Side-chain edits in a minibinder modelled against glucosamine 6-phosphate N-acetyltransferase

The starting design was a 73-residue minibinder that lay against glucosamine 6-phosphate N-acetyltransferase from Pentapetalae, pairing its second strand with a target strand and resting its second helix alongside. All structures described here were computed rather than measured, as was every gain, loss or lack of change in binding.

Target sequence: MRANFEDRFWELSALGDDHIISVVEDESSGKIIATGSIFIEKKFLRNCGKVGHIEDVVVDSNARGLKLGKKIIAFLTEHARLMGCYKVILDCSLENRAFYEKCGFKQKEIQMVKYFI

Starting binder sequence: QDPLVRFEEDGRPFWLAQVPPGTERAIEAALRRRGLPVPADPEPPSEEARRIVLSIFREAVALPRREGASPDD

Here is the predicted structure of the unmutated complex.
Amino acid sequence: MRANFEDRFWELSALGDDHIISVVEDESSGKIIATGSIFIEKKFLRNCGKVGHIEDVVVDSNARGLKLGKKIIAFLTEHARLMGCYKVILDCSLENRAFYEKCGFKQKEIQMVKYFI
Amino acid sequence: QDPLVRFEEDGRPFWLAQVPPGTERAIEAALRRRGLPVPADPEPPSEEARRIVLSIFREAVALPRREGASPDD
């Protein structure tokens, strides 16, 4: 398969609503202090629906305690709902489990990983 | 839903925004300029990694409100 710069650029731009990034900006400083993203998985079987996958949630260490992460999670979750997802999932460390439980997530599965490097 | 929303937390104002489509190239370019690889799923992110991610978004993202978006209502 052959790709050129225009095809690659179009591929990235065409992700559209299936991959979005959300940020929080501190108005006083003009700095971005929190981020998060979501990817929409479309199941092979038509009636299996869609699943939202939250990734890359980061909050500036100086902004902890301001519940900014909860705001980003709520925004990404609403995006998934509007896209027709029947669930939203994520992976987190044990340290962050309580945070996501406060956001309404429940522990369900254990991540299994196989590294190639 | 609204892609740019102002809110307050503990009396401090913030903006919650969806990053404009197409910003992915600017993020990758910022990573390349800094000599960092395109992000992979590393175990687990350090405070330095978090700072780098935020600095990349600060470099790569320009919210519409600041560049001629509608004034506050």

Binder residues P13, W15, A17 and V19 formed backbone hydrogen bonds with target E27, E25, V23 and I21, respectively. Beside this pairing, binder F7, F14 and L16 covered a hydrophobic surface that included target V24, L68 and F75. The binder's second helix placed L54, F57 and V61 along target residues I32 to T35, while its R65 and R66 formed salt bridges with target E25. This design was the first incumbent, the running best from which each variant was made and against which it was judged.

The first variant combined R25->F with L63->N and underperformed in silico. Binder R25, in the first helix, had made no stable contact, whereas L63, in the second, had rested against target E25. The variant could not be placed reliably, so neither its contacts nor the responsible edit could be identified.

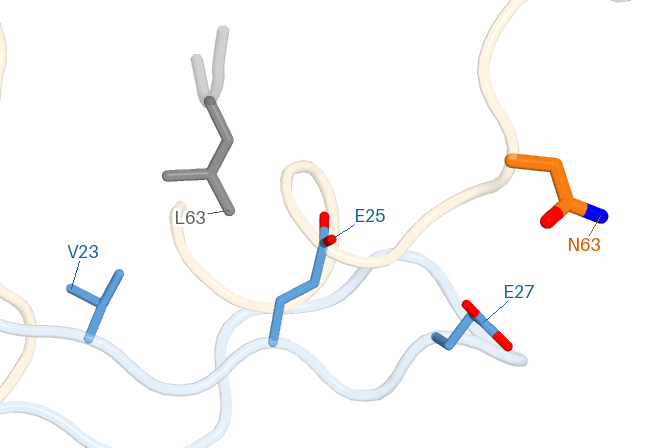
L63->N is overlaid on the earlier pose, with the old side chain in gray, the new one in orange, and target V23, E25 and E27 in blue. These views use one predicted model apiece and draw its polar contacts as dashes; the text follows the consensus of the predictions, so the two can differ.

The edit R66->K left predicted binding essentially unchanged and was not retained. The pose shifted, and lysine kept the positive charge but not the salt bridge to target E25. That bridge was apparently dispensable, or else the new pose made up for it.

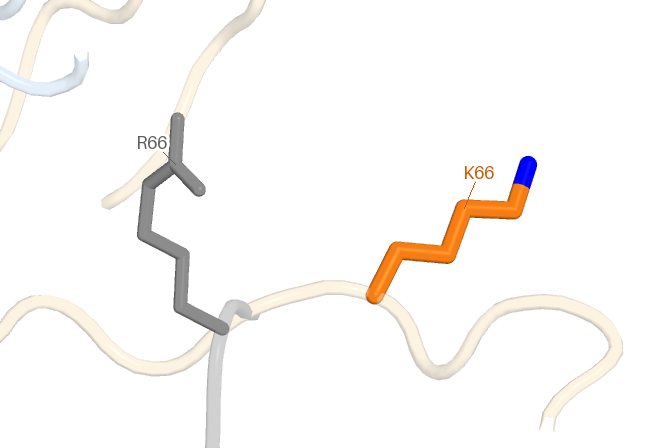
R66->K is shown with the old binder laid onto the new pose and no target residue near enough to draw.

Predicted affinity decreased with F7->Y, R25->M and E47->D. On the first strand, F7 had contacted target V24, L68 and K71, and in the second helix E47 had paired with target R64. A hydroxyl might suit that largely nonpolar patch poorly, and a shorter acid might not reach the arginine, but the pose was too uncertain to check either idea.

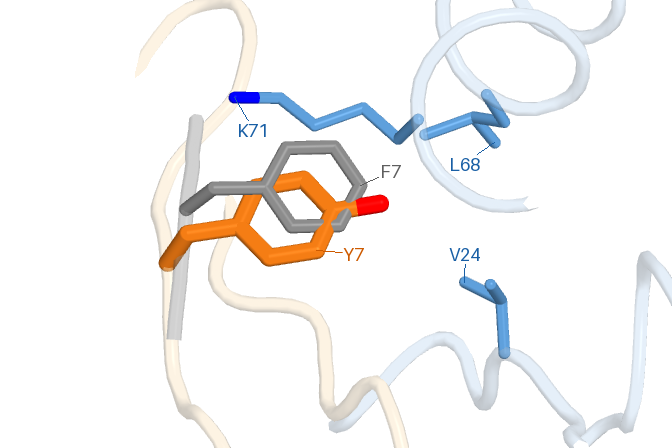
F7->Y is shown with target V24, L68 and K71.

A variant carrying L54->R and D72->V outperformed the incumbent in silico and replaced it. L54 had lain against target I33, A34, V58 and D60. In a shifted pose, the arginine instead formed a salt bridge with target E6 and leaned on target F9, a site suited to a long aliphatic chain with a charged tip. Position 72, in the binder's tail, had no persistent contact before or after. The arginine was therefore the likelier contributor, although it was not tested alone.

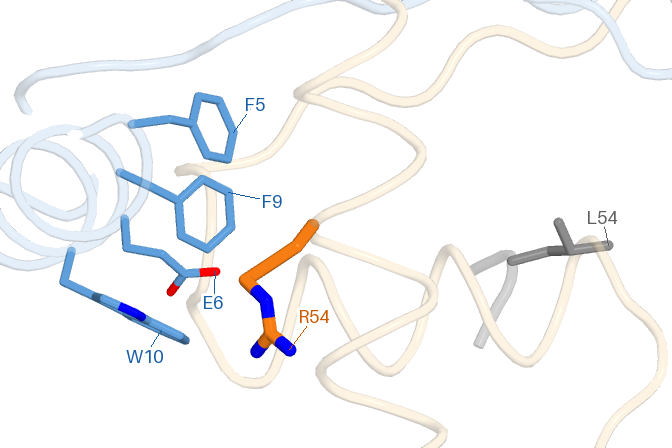
L54->R is shown with target F5, E6, F9 and W10, the old binder laid onto the new pose.

P20->K was predicted to weaken binding greatly. In the loop after the second strand, proline had fitted against target G16 and I20. Lysine traded these contacts for a salt bridge with target D17, and binder Q18 lost its hydrogen bonds to target S22 and F75. An ion pair on a flexible side chain may have been poor compensation for a compact fit.

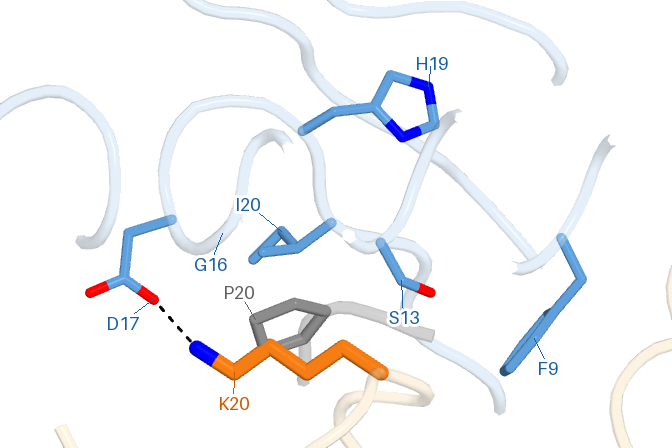
P20->K is shown with target F9, S13, G16, D17, H19 and I20.

With P20->S and I56->P together, predicted binding was weaker. Serine contacted target I21 and formed a backbone hydrogen bond with it, while position 56 went from grazing target V23 and I32 to resting on I32. These contacts did not explain the decline. Proline lacks the amide hydrogen that a helix uses and may have disturbed the second helix, but the edits were not separated.

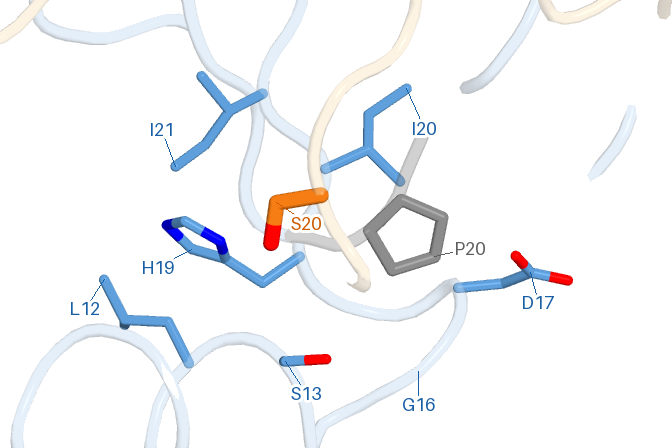
P20->S is shown with target residues including G16, I20 and I21.

The combination of R58->F, P64->I and E67->M, all in the second helix, lowered predicted affinity. Phenylalanine kept the arginine's contact with target F5 and added target R2. Isoleucine reached target T35, D56 and V58, where proline had only brushed V58, and methionine lay along target V58 to S61, where glutamate had found no regular partner. The broader contact gave no clear reason for the loss.

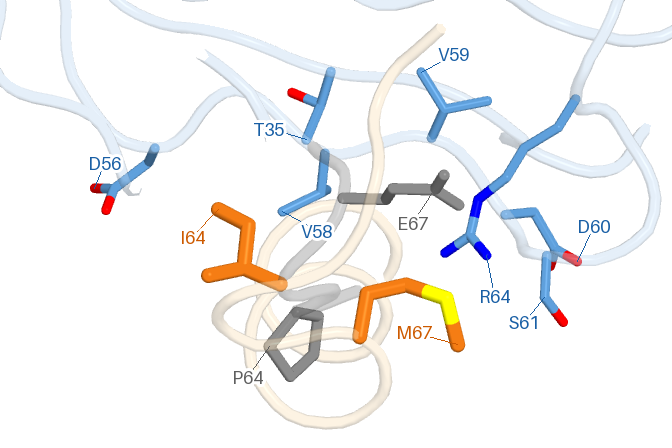
E67->M and P64->I are shown with target T35, D56, V58 to S61 and R64, the old binder laid onto the new pose.

The Q18->P variant underperformed by a wide margin in silico. Glutamine had touched target I20, F75 and L76 and hydrogen-bonded to target S22 and the F75 backbone. Proline retained only the packing against F75. Its ring also restricts the backbone, which plausibly distorted the second strand between the pairing residues A17 and V19.

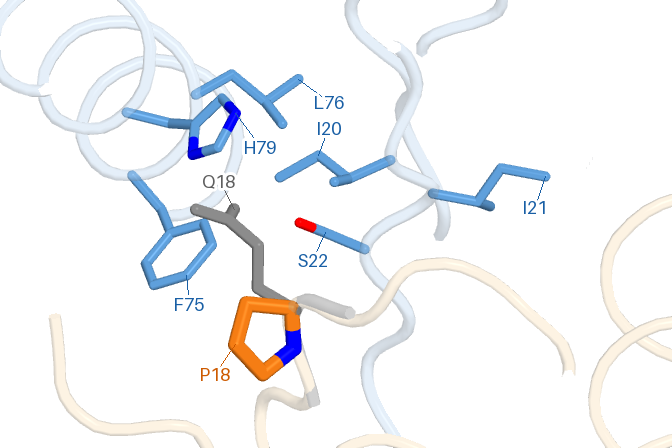
Q18->P is shown with target I20, I21, S22, F75, L76 and H79.

Predicted binding weakened with the loop edit T23->N. Threonine had only skimmed target S13, and asparagine gained a hydrogen bond to target D17. As with lysine at position 20, a new bond to D17 came with the loss of binder Q18's hydrogen bonds, though the contacts alone did not establish a cause.

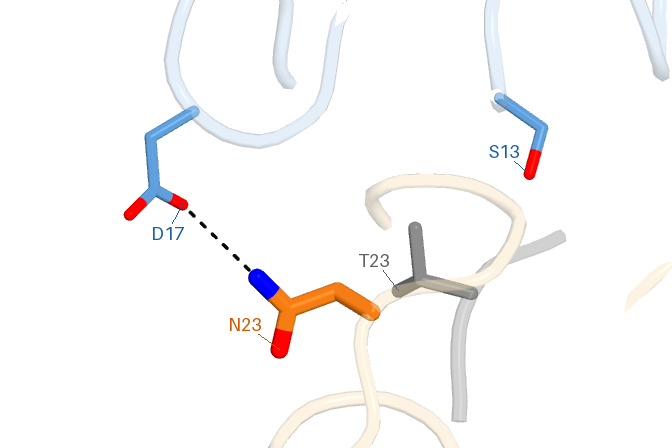
T23->N is shown with target S13 and D17.

Pairing W15->Y with the reversion R54->L sharply decreased predicted affinity. W15 had paired with the backbone of target E25 and both touched and hydrogen-bonded to target E27, while R54 had engaged target E6 and F9. No dependable pose emerged. Since leucine had been compatible with the starting pose, suspicion fell partly on the loss of tryptophan, but either edit could have contributed.

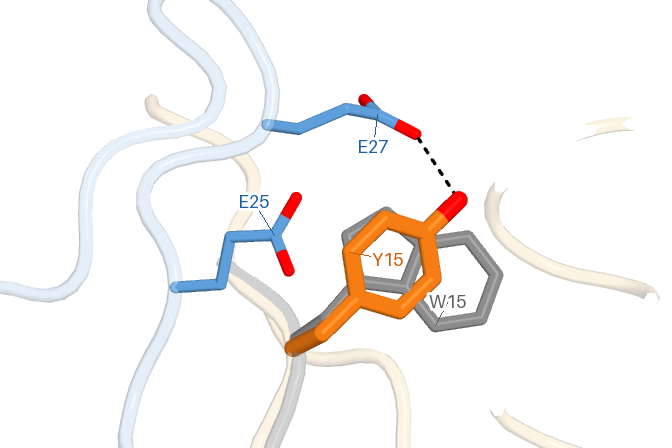
W15->Y is shown with target E25 and E27.

Predicted binding was much weaker for V5->L, R34->E and R65->W. On the first strand, leucine preserved valine's contact with target F75, and position 65 had no lasting contact with either side chain. In the first helix, R34 had formed a salt bridge with target E25, which glutamate lost. Reversing the charge near an acidic stretch of the target was a plausible, though unisolated, cause.

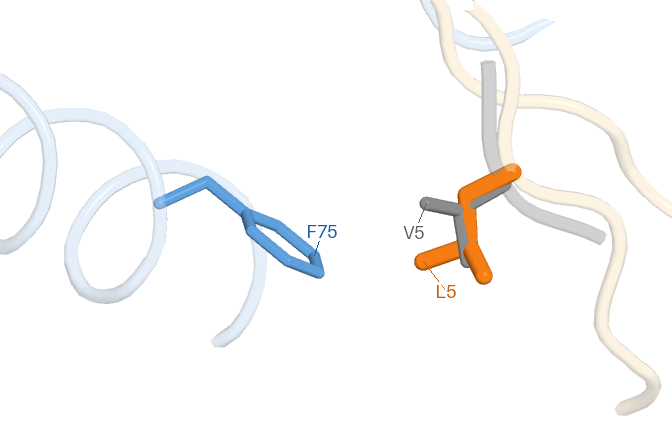
V5->L is shown with target F75.

V5->R with P20->S was predicted to strengthen binding, and both edits were carried forward. Arginine still lay against target F75. Serine gave up proline's contact with target G16 but kept target I20 and hydrogen-bonded to the backbone of target I21, suggesting that a small polar residue fitted this loop. Neither edit could be credited alone, but the result made I56->P the likelier liability in the earlier serine variant. Binder Q18 lost its hydrogen bonds here too, so their loss was probably not enough to explain the earlier declines.

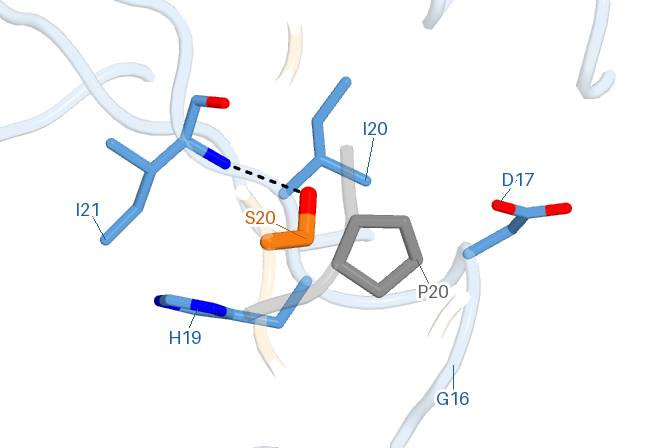
P20->S is shown with target G16, D17, H19, I20 and I21.

Predicted affinity increased with A69->R, which joined the incumbent. In the tail, alanine had made only marginal contact with target V58 and V59, and arginine had no consistent partner. Elsewhere, binder E9 gained a salt bridge with target K67 and binder F14 moved from target L66 to L68, while binder R66 and S70 lost hydrogen bonds. The benefit may have been indirect, since local contacts did not account for it.

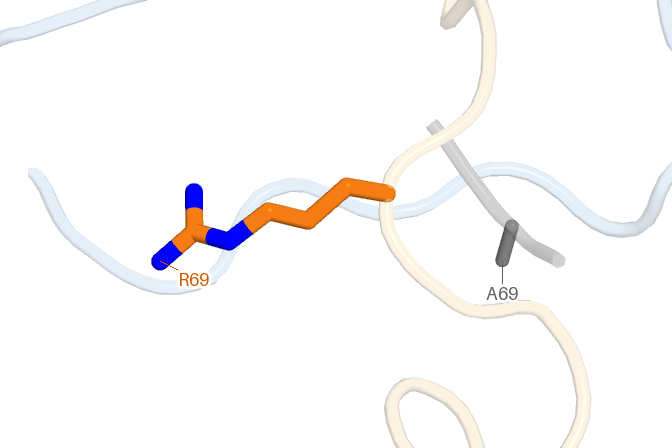
A69->R is shown with the old binder laid onto the new pose and no target residue within drawing range.

The variant with D41->N, R58->F and E67->M underperformed markedly in silico. Loop position 41 engaged the target in neither form. R58 had by now acquired a salt bridge with target E6, which phenylalanine lost while remaining against target F5. Methionine removed a negative charge near target D60 but forfeited glutamate's hydrogen bonds to target S61. Either polar loss could have mattered.

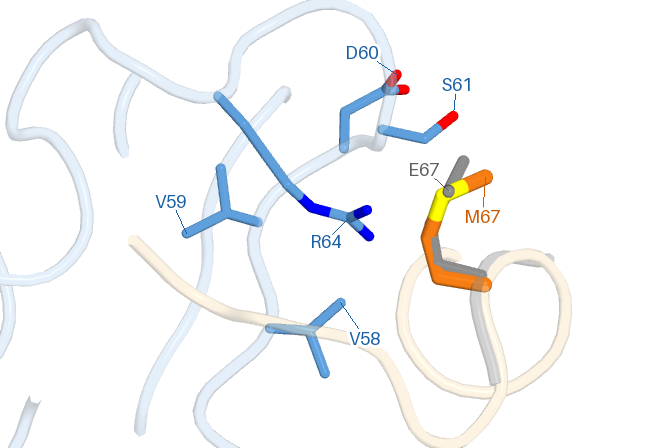
E67->M is shown with target V58, V59, D60, S61 and R64.

On its own, R58->F also produced a large decrease in predicted affinity. The ring again touched only target F5, and the bridge to target E6 was gone. This edit was thus sufficient for a large loss in this incumbent, probably because the ring gained no new packing in exchange for the ion pair.

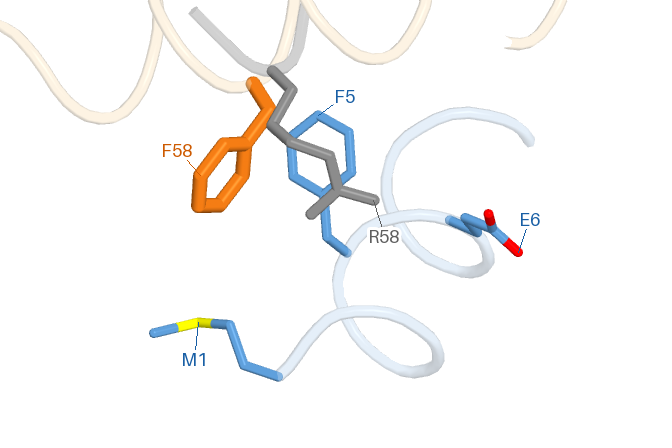
R58->F is shown with target M1, F5 and E6.

When F57->L, R58->F and P64->I were made together, predicted binding was stronger, and the variant became the incumbent. The smaller L57 kept target F9 and I21 but released target F5 and L12. F58, still without the salt bridge, now spread across target M1, R2 and F5, and I64 added target D56 to proline's contacts with T35 and V58. Binder I56 and L63 also settled against target I32. Leucine may have made room for the neighbouring ring, since R58->F and P64->I had underperformed in silico without it. That earlier variant also carried E67->M and came from another incumbent, however, so the credit remained with the set.

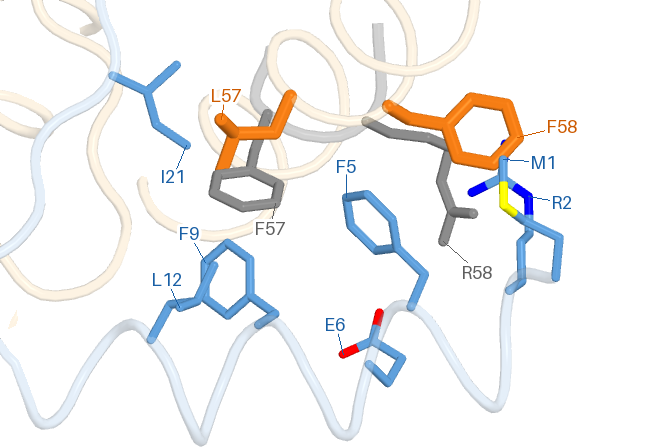
F57->L and R58->F are shown with target M1, R2, F5, E6, F9, L12 and I21.

F14->R with V19->R was predicted to weaken binding severely. F14 had sat among target V24, D26, I33 and L68, and V19 against target I21 and V23. The variant had no trustworthy placement, consistent with long, charged side chains disrupting mostly hydrophobic sites at both ends of the strand pairing.

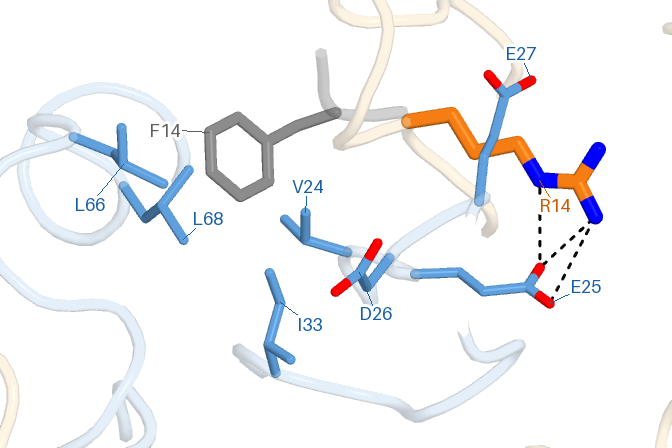
F14->R is shown with target V24 to E27, I33, L66 and L68.

The best design overall carried V5->R, P20->S, L54->R, F57->L, R58->F, P64->I, A69->R and D72->V. It far outperformed the starting design in silico, and its interface was predicted with confidence. In that model the tail also lay on the target, with binder V72 against target V57, V59 and F99, and binder D73 paired with target K102.

Final binder sequence: QDPLRRFEEDGRPFWLAQVSPGTERAIEAALRRRGLPVPADPEPPSEEARRIVRSILFEAVALIRREGRSPVD

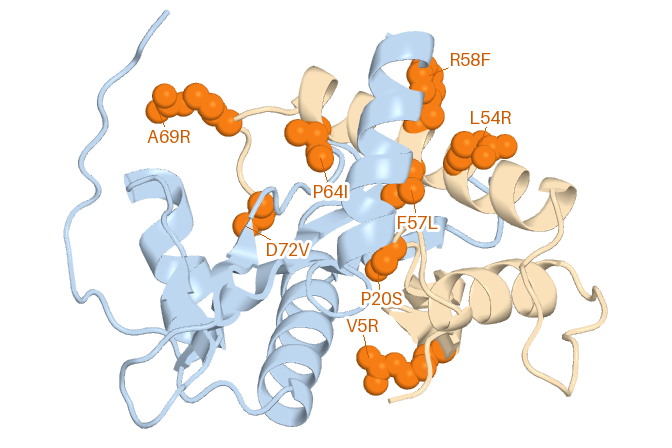
The final complex is shown with the target in pale blue, the binder in pale orange and side chains that differ from the start as orange spheres.

Taken together, the predictions favored a binder whose residues 13 to 19 paired with target I21 to E27, retaining W15 and Q18 and covering the adjacent nonpolar surface with hydrophobic side chains at 7, 14 and 19. They favored a compact residue at 20, threonine over asparagine at 23, and a positive charge from the first helix near target E25. In the second helix, the preferred arrangement had arginine at 54 facing target E6 and F9, glutamate at 67 bonding to target S61, and L57, F58 and I64 introduced as a set. Arginine was also favored at 69, for no evident structural reason. The predictions disfavored proline at 18, lysine at 20 and phenylalanine at 58 as a lone edit. Less certainly, because the edits came in groups, they disfavored proline at 56, an acid at 34 and arginine at the hydrophobic positions 14 and 19.